Nanobody substitutions against a Sphingobacterium DUF4286 family protein

The target is a DUF4286 family protein from Sphingobacterium: MYLYNISIIVDDENHQQLINWVKTTWLSKVENEVNFLKMLDTPHEGWTYCVQIITDNKQAIHSFQKDHVSLLQEHIALNYLEKAFIFDSIMEYIVGSSESN

The starting nanobody, numbered sequentially along its chain, is: EVQLVESGGGLVKPGGSLRLSCAASGFTVSSGLTAWFRQAPGKEREFVSAIRRDGSLKYVDSVKGRFTISRDNAKNSLYLQMNSLRAEDTAVYYCAALRFDDGIGRTQFYWGQGTLVTVSS

Modelled complex:
């Protein structure tokens, strides 16, 4: 079982506009069930939000990257140059998840 | 190694035209987002035009109808045809490429060194 996390980091002036687009435009096209979260109590400037997918199929993460994350990345690069960016992580669950045999 | 080399900048009178070129190496121009940005003295670098991976085009409003972005896959090059130039178009113009990688840093553009366009009487 895998967790794919995307962190979206955006400055104070642009976070509402970007997150509104993420909710109304980008996520509306995503077929996968996703968790959408706001990170609390960060010591850093700006705002951090997360989109997460949990799946048993690692290839589904790569398809999601190609089909959807690429569009999020393009939108940020063209409209939020130096004001927003993303990081992602593919993680595997440890102990008693999909790997119990 | 990804390299982008701009050329075709120069001095032109208002109403004139220039064609900028960007020769790419180390990646295929059709495999990702390629774009033109510009930076006027004392200002932030601003978006001008892009070709997305799917071939769709984007322009900043101030250049619509005057500038045309294109690519030549055989020459692995990106172009910007600039017509009806105005003093406000004076800037250093940068070619940029965004490629998909697995992992951290996916929002990073690769940049060229820039080519100066001056629009003056």
């Amino acid at each position: 079982m895998y967790l794919y996390n995307i962190s979206i980091i955006v400055d104070d002036e642009n976070h509402q506009q970007l997150i509104n687009w993420v909710k109304t435009t980008w996520l509306s096209k995503v077929e996968n069930e996703v968790n959408f979260l706001k990170m609390l109590d960060t010591p850093h400037e700006g705002w951090t939000y997360c989109v997460q997918i949990i799946t048993d199929n690692k290839q589904a993460i790569h398809s999601f990257q190609k089909d959807h994350v690429s569009l999020l990345q393009e939108h940020i690069a063209l409209n939020y140059l130096e004001k927003a960016f993303i990081f992602d992580s593919i993680m595997e669950y440890i102990v008693g998840s999909s790997e119990s045999n | 190694e990804v390299q982008l080399v701009e050329s075709g900048g120069g001095l032109v009178k208002p109403g004139g035209s220039l064609r900028l070129s960007c020769a790419a190496s180390g990646f295929t121009v059709s495999s990702g987002l390629t774009a033109w940005f510009r930076q006027a003295p004392g200002k932030e670098r601003e978006f001008v035009s892009a070709i997305r991976r799917d071939g769709s085009l984007k322009y900043v409003d101030s250049v619509k109808g005057r500038f045309t972005i294109s690519r030549d896959n055989a020459k692995n090059s990106l172009y910007l045809q600039m017509n009806s130039l105005r003093a406000e178009d004076t800037a250093v113009y940068y070619c940029a490429a965004l490629r998909f990688d697995d992992g951290i840093g996916r929002t990073q553009f690769y940049w060229g060194q820039g080519t100066l366009v001056t629009v003056s009487s």

All structures and binding changes here come from a computational model of the interface, and none is measured.

Mutant 1. Binding with R52L is predicted to hold. In the binder's CDR2, arginine rests against target E74 without forming a salt bridge, and leucine makes the same contact, which suggests that the charge is dispensable. Binder K58 loses its hydrogen bond to target N79 and binder F100 leaves target S70, with no evident net cost. The starting design remains the parent.

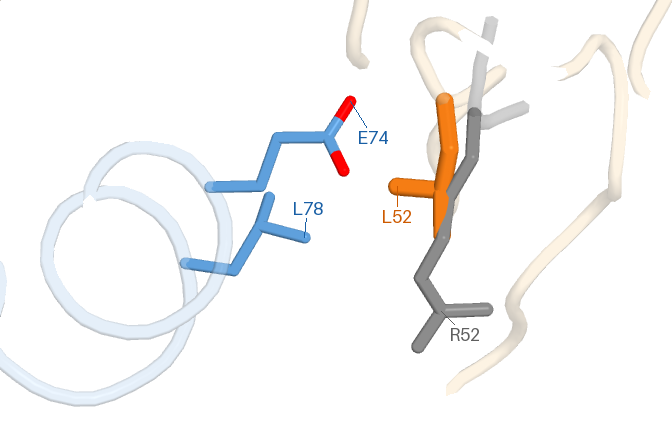
R52L near target E74 and L78, with the old side chain in gray, the new one in orange and target residues in blue. Only one of the repeated predictions is pictured each time, with dashes for its possible hydrogen bonds; the text follows the consensus of the predictions, so the two can differ.

Mutant 2. In the model, R106K/F109L renders the binder stickier toward the target. Both positions are in CDR3. Arginine 106 only grazes target D88, whereas lysine forms a salt bridge with it. At 109, leucine gives up most of phenylalanine's packing against target A77 and L81. Meanwhile binder F100 moves from target S70 to K66, the binder's G105 backbone hydrogen-bonds to target Q65, and binder T107 meets target Q73. The salt bridge is a tempting explanation, but this pair alone cannot assign credit. The double mutant becomes the parent.

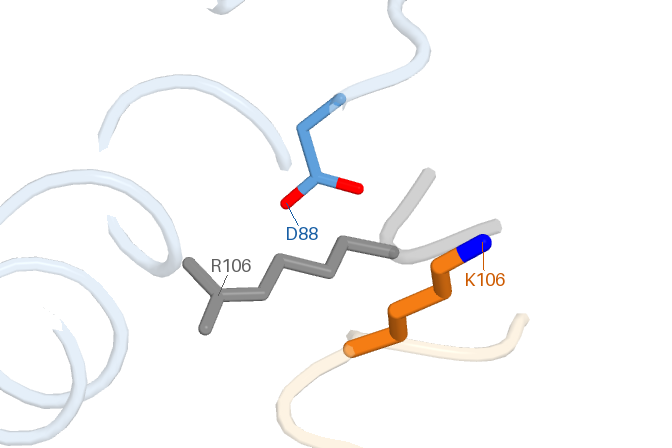
R106K beside target D88, with the old binder overlaid on the new pose.

Mutant 3. In silico, L98Y/K106R should sharply lower affinity for the target. In the parent's CDR3, L98 lies against target Q73 and E74, while K106 pairs with target D88. The mutant cannot be placed reliably, so there are no new contacts to read. Tyrosine may crowd the target helix and arginine may disturb the charge pair. Neither is kept.

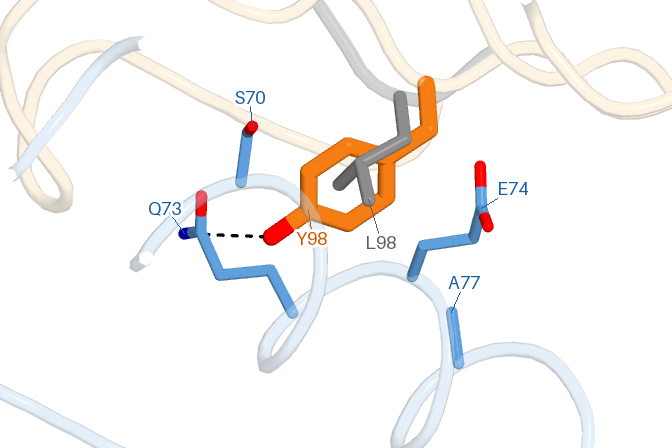
L98Y with target S70, Q73, E74 and A77.

Mutant 4. Predicted binding with R52Y/F100Y stays about level. Tyrosine 52 only brushes target E74 and L78, where arginine sat against E74. At CDR3 position 100, tyrosine preserves phenylalanine's contacts with target Q65 and K66, plausibly because it supplies the same ring. Binder L98 also reaches target A77. With no net advantage, the parent stays.

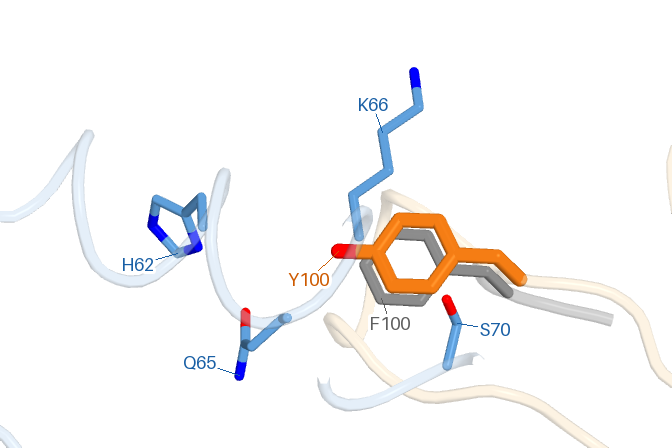
F100Y among target H62, Q65, K66 and S70.

Mutant 5. R52Y/K106N makes the modelled binder less sticky. Tyrosine 52 settles against target E74 and L78, but neutral asparagine 106 cannot form the salt bridge to target D88, and its backbone bonds to target Q73 instead. Binder F100 and G105 lose their hold around target Q65 and K66, while binder R53, G103 and I104 find new contacts. Since R52Y is tolerated in the previous pair, K106N is the likelier cause. The pair is dropped.

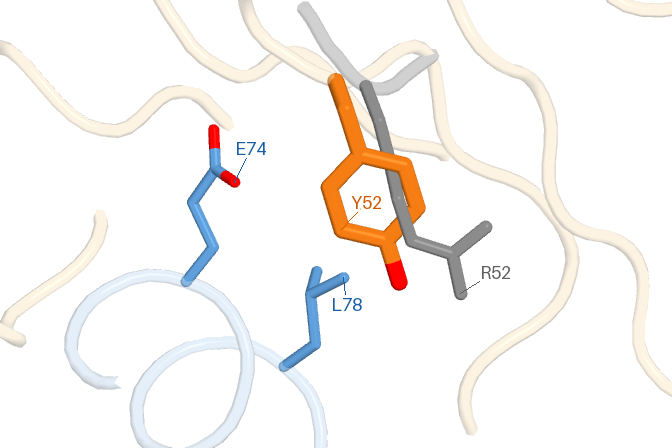
R52Y next to target E74 and L78.

Mutant 6. By computation, R52W/G105L should lower affinity a great deal. Tryptophan 52 keeps the contact with target E74, hydrogen-bonds to it and reaches target L78. In CDR3, leucine 105 exchanges glycine's backbone bond to target Q65 for packing against target F85 and F87. These additions sound attractive, but the binder shifts, its K58 loses target N79, and its F100 leaves target Q65 and K66. New hydrophobic contacts apparently cannot repay that disruption, and the parent is retained.

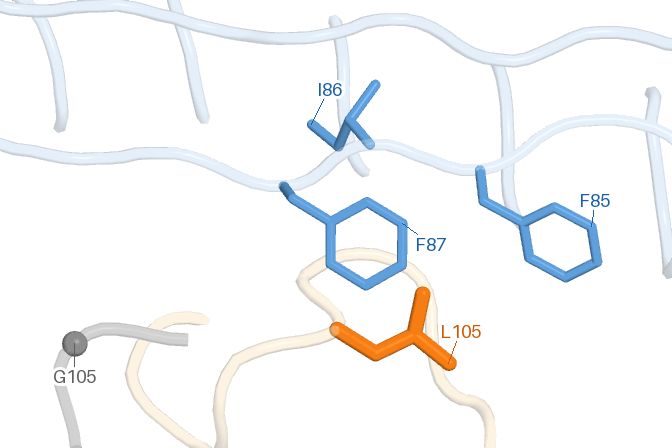
G105L near target F85, I86 and F87, with the old binder overlaid on the new pose.

Mutant 7. Binding with L109D is predicted to worsen severely. Leucine makes only glancing contact with target L81, yet the aspartate mutant has no dependable bound arrangement. A carboxylate is costly to shield from water and may be unwelcome beside this hydrophobic residue. Even a lightly engaged position can restrict the chemistry that fits, and L109 stays.

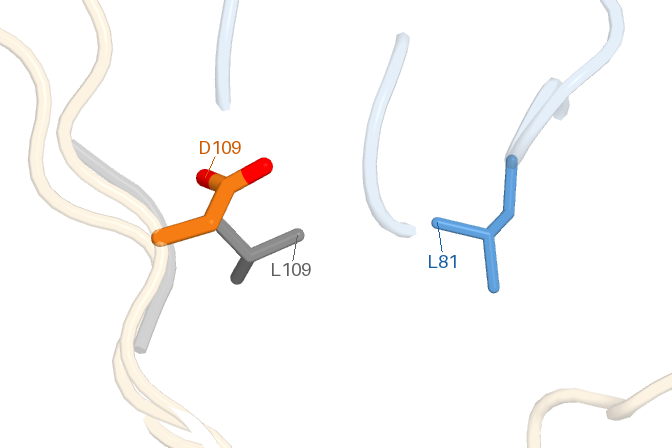
L109D beside target L81, overlaid on the parent's pose.

Mutant 8. In the model, L33Y/G105S leaves the binder far less sticky. CDR1 residue L33 normally nestles against target E74 and L78, and the binder's G105 backbone bonds to target Q65. No trustworthy complex emerges for the mutant. Both substitutions add bulk, so crowding or a changed loop shape is plausible, but their effects cannot be separated. Both are discarded.

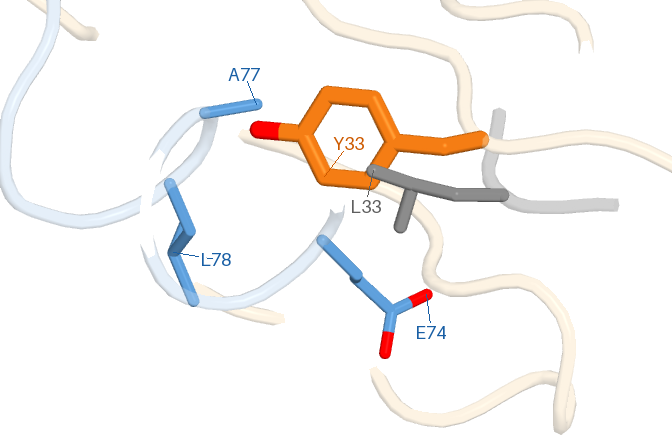
L33Y with target E74, A77 and L78.

Mutant 9. In silico, R53G/L98R should greatly reduce affinity. The parent's R53, in CDR2, hydrogen-bonds to target S70 and the backbone of target K66, which glycine has no side chain to do. Arginine 98 puts a long, charged group where leucine fits against target Q73 and E74. The mutant's placement is uncertain, either change could be responsible, and the parent stands.

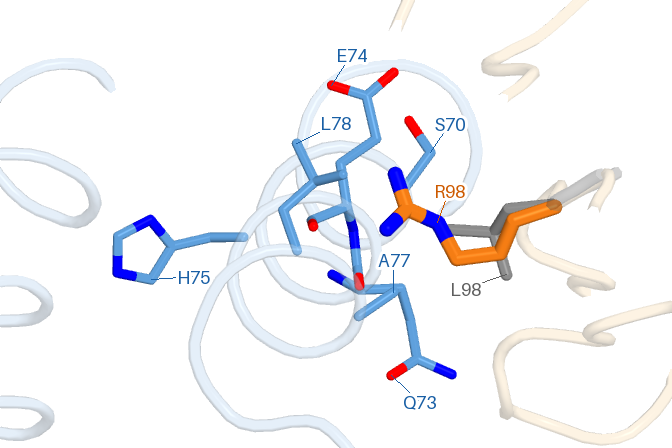
L98R near target S70, Q73, E74, H75, A77 and L78, overlaid on the parent's pose.

Mutant 10. Computed binding with K106R worsens. This reversal isolates one half of mutant 2. The salt bridge to target D88 gives way to a backbone bond to target Q73, binder F100 slips from target Q65 and K66 to S70, and binder L98 loses target E74. Both side chains are positive, so lysine's advantage probably lies in its reach and compact tip. K106 is kept.

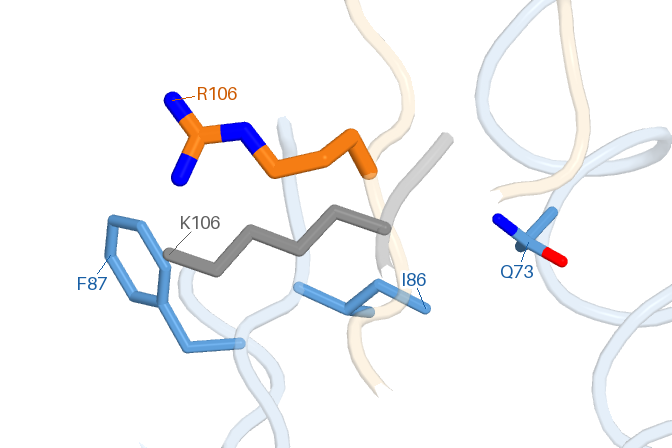
K106R with target Q73, I86 and F87, with the old binder overlaid on the new pose.

Mutant 11. L33N/R53S is expected to make the binder much less sticky. Asparagine puts a polar amide where leucine meets target E74 and L78, and serine is probably too short to reproduce arginine's hydrogen bonds to target K66 and S70. The model finds no convincing way to seat this mutant, so both explanations remain inferences. The parent is unchanged.

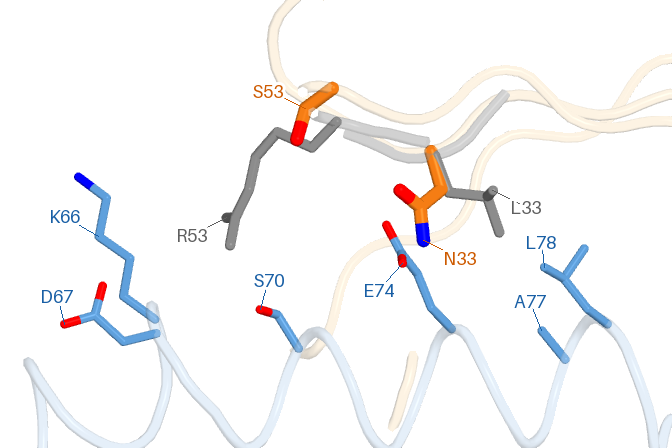
L33N/R53S near target K66, D67, S70, E74, A77 and L78, overlaid on the parent's pose.

Mutant 12. In silico, G103D should raise affinity for the target. Neither glycine nor aspartate at this CDR3 position touches the target consistently, so the contacts do not explain the gain. Aspartate might restrict the loop's flexibility or improve its overall charge balance. G103D joins the parent.

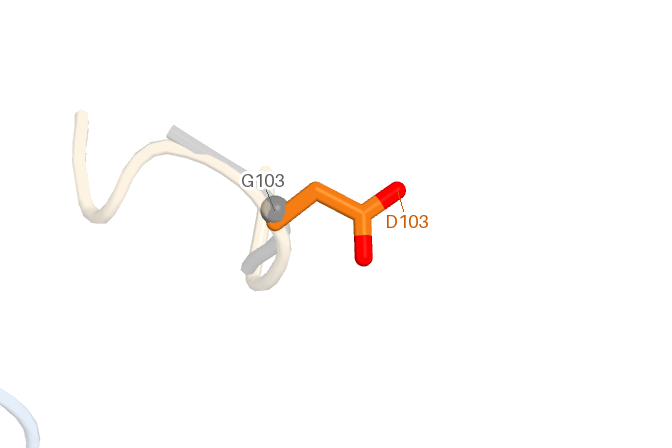
G103D, with no target residue close enough to draw.

Mutant 13. Binding with G105A is predicted to weaken. Alanine touches target D88, but glycine's backbone bond to target Q65 disappears and the binder repositions. Its F100 loses target H62 and Q65, although its R52 and R53 gain contacts with target E74. That one methyl group does this suggests that the loop needs glycine's small size or backbone freedom. G105 stays.

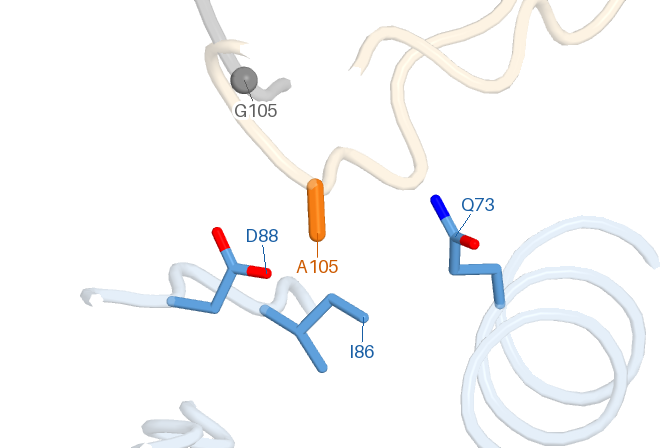
G105A near target Q73, I86 and D88, with the old binder overlaid on the new pose.

Mutant 14. In the model, L98H renders the binder far less sticky. Leucine contacts target E74 in this parent, and histidine contacts both Q73 and E74, so lost contacts do not account for the result. A flat, polar ring may suit this spot on the helix less well than a branched hydrocarbon. That reading also fits the earlier pairs containing L98Y and L98R. Leucine is retained.

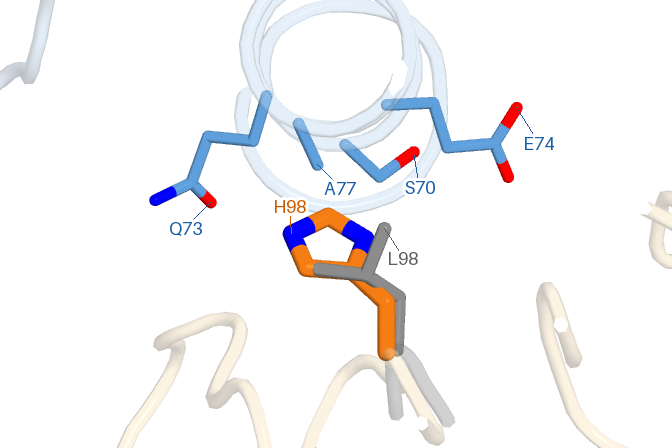
L98H among target S70, Q73, E74 and A77.

Mutant 15. By computation, G32A should increase affinity. This CDR1 position has no lasting target contact before or after the change. Elsewhere, however, binder R53 gains a hydrogen bond to target S70 and a salt bridge with target E74, and binder L98 reaches target A77. Alanine may act indirectly by steadying the neighbouring loops. G32A is carried forward.

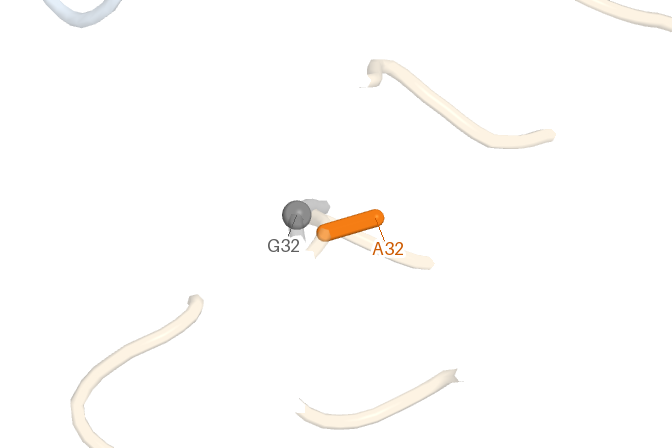
G32A, with no target residue within drawing range.

Mutant 16. Predicted binding with F100G worsens. The phenylalanine ring lies across target H62, Q65 and K66, and glycine offers nothing in its place. The binder shifts, its K58 loses target N79 and its L98 loses target E74, while its R52 and R53 make new contacts along the helix. The ring appears to help position the whole interface, and it stays.

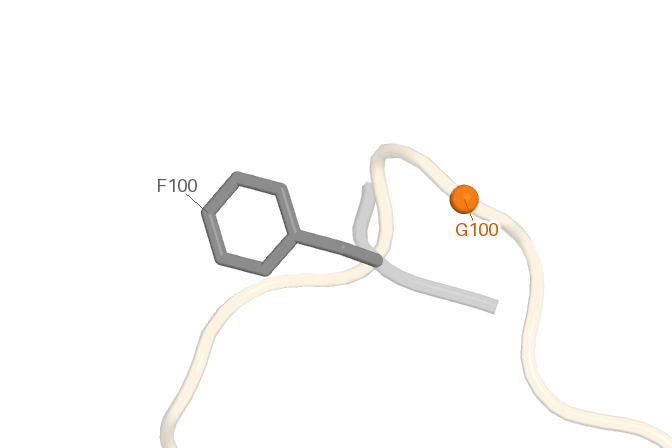
F100G with the old binder overlaid on the new pose and no target residue near enough to draw.

Mutant 17. R53F leaves the modelled binder about as sticky as the parent. Arginine's hydrogen bond to target S70 and salt bridge with E74 are replaced by ring packing against target S70, L71 and E74, plus a backbone bond to E74. Binder R52 gains target E74, and binder L98 loses target A77. Nonpolar contact seems to offset the lost polar bonds, but without a gain the parent keeps R53.

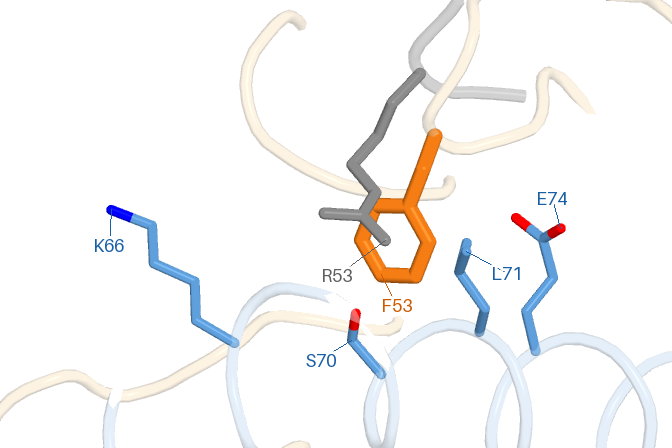
R53F with target K66, S70, L71 and E74.

Mutant 18. In silico, K106Y should lower affinity steeply. Tyrosine spreads over target V69, Q73, I86 and D88, but has no positive charge to preserve lysine's salt bridge with D88. Binder F100 and D102 also lose their contacts with target H62, and binder L98 leaves target A77. Broader packing seems a poor substitute for a well-placed charge, so K106 remains.

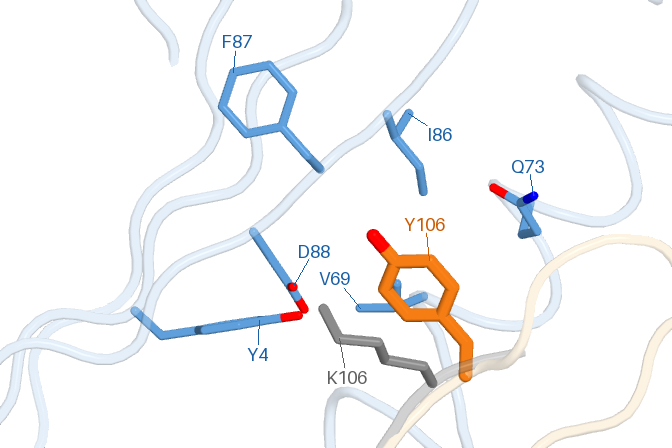
K106Y among target Y4, V69, Q73, I86, F87 and D88.

Mutant 19. Binding with F100Y is predicted to worsen. Tyrosine keeps target Q65 and K66 but loses H62, and binder D102 no longer hydrogen-bonds to that histidine. The added hydroxyl may disturb this corner of the interface. The same substitution is tolerated in mutant 4, alongside R52Y and in a parent whose F100 has no H62 contact to lose, so context probably matters. F100 is kept.

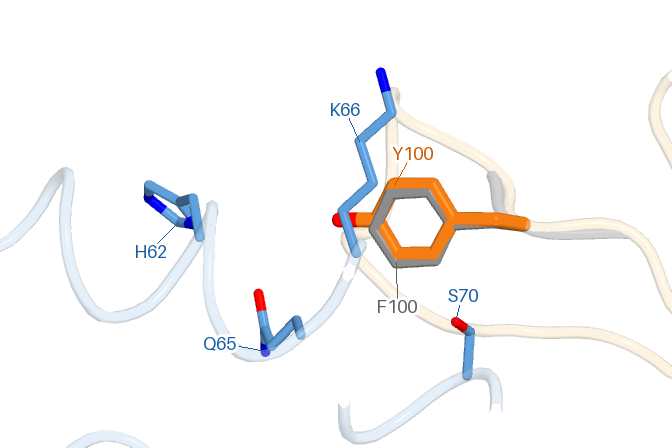
F100Y beside target H62, Q65, K66 and S70.

The best design overall is mutant 15, which carries G32A/G103D/R106K/F109L and is predicted to bind far better than the start, with a confidently modelled interface: EVQLVESGGGLVKPGGSLRLSCAASGFTVSSALTAWFRQAPGKEREFVSAIRRDGSLKYVDSVKGRFTISRDNAKNSLYLQMNSLRAEDTAVYYCAALRFDDDIGKTQLYWGQGTLVTVSS

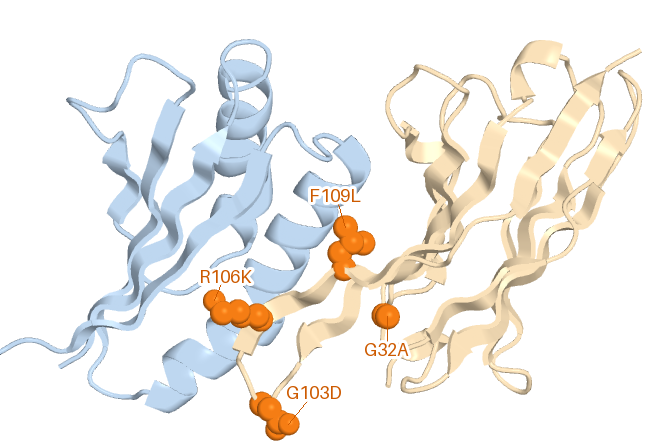
The whole final complex, with the target in pale blue, the binder in pale orange and the side chains that differ from the start as orange spheres.

The predictions favor a binder that covers the target's helical surface from H62 to N79 and reaches its strand residue D88 with a lysine. At binder position 106, arginine and tyrosine both fare worse, as does a pair containing asparagine. CDR3 also does best with leucine at 98 against target Q73, E74 and A77, phenylalanine at 100 against target H62, Q65 and K66, and glycine at 105 for the backbone bond to target Q65. Binder D102 adds polar bonds to target H62 and K66. Alanine at binder position 32 and aspartate at 103 are favored without steady contacts of their own.

Around this core, binder L33, F47 and A50 cover target L78, binder F37, R45 and W111 surround target L81, and binder E44 and K58 pair with target K83 and N79, respectively, though none of these binder positions is varied alone. Binder position 52 accepts leucine, and 53 accepts either arginine's polar bonds or phenylalanine's packing. The predictions disfavor polar or bulky replacements at 98, added bulk at 105, removal of the ring at 100 and aspartate at 109. They also warn against gaining new contacts at the price of displacing CDR3.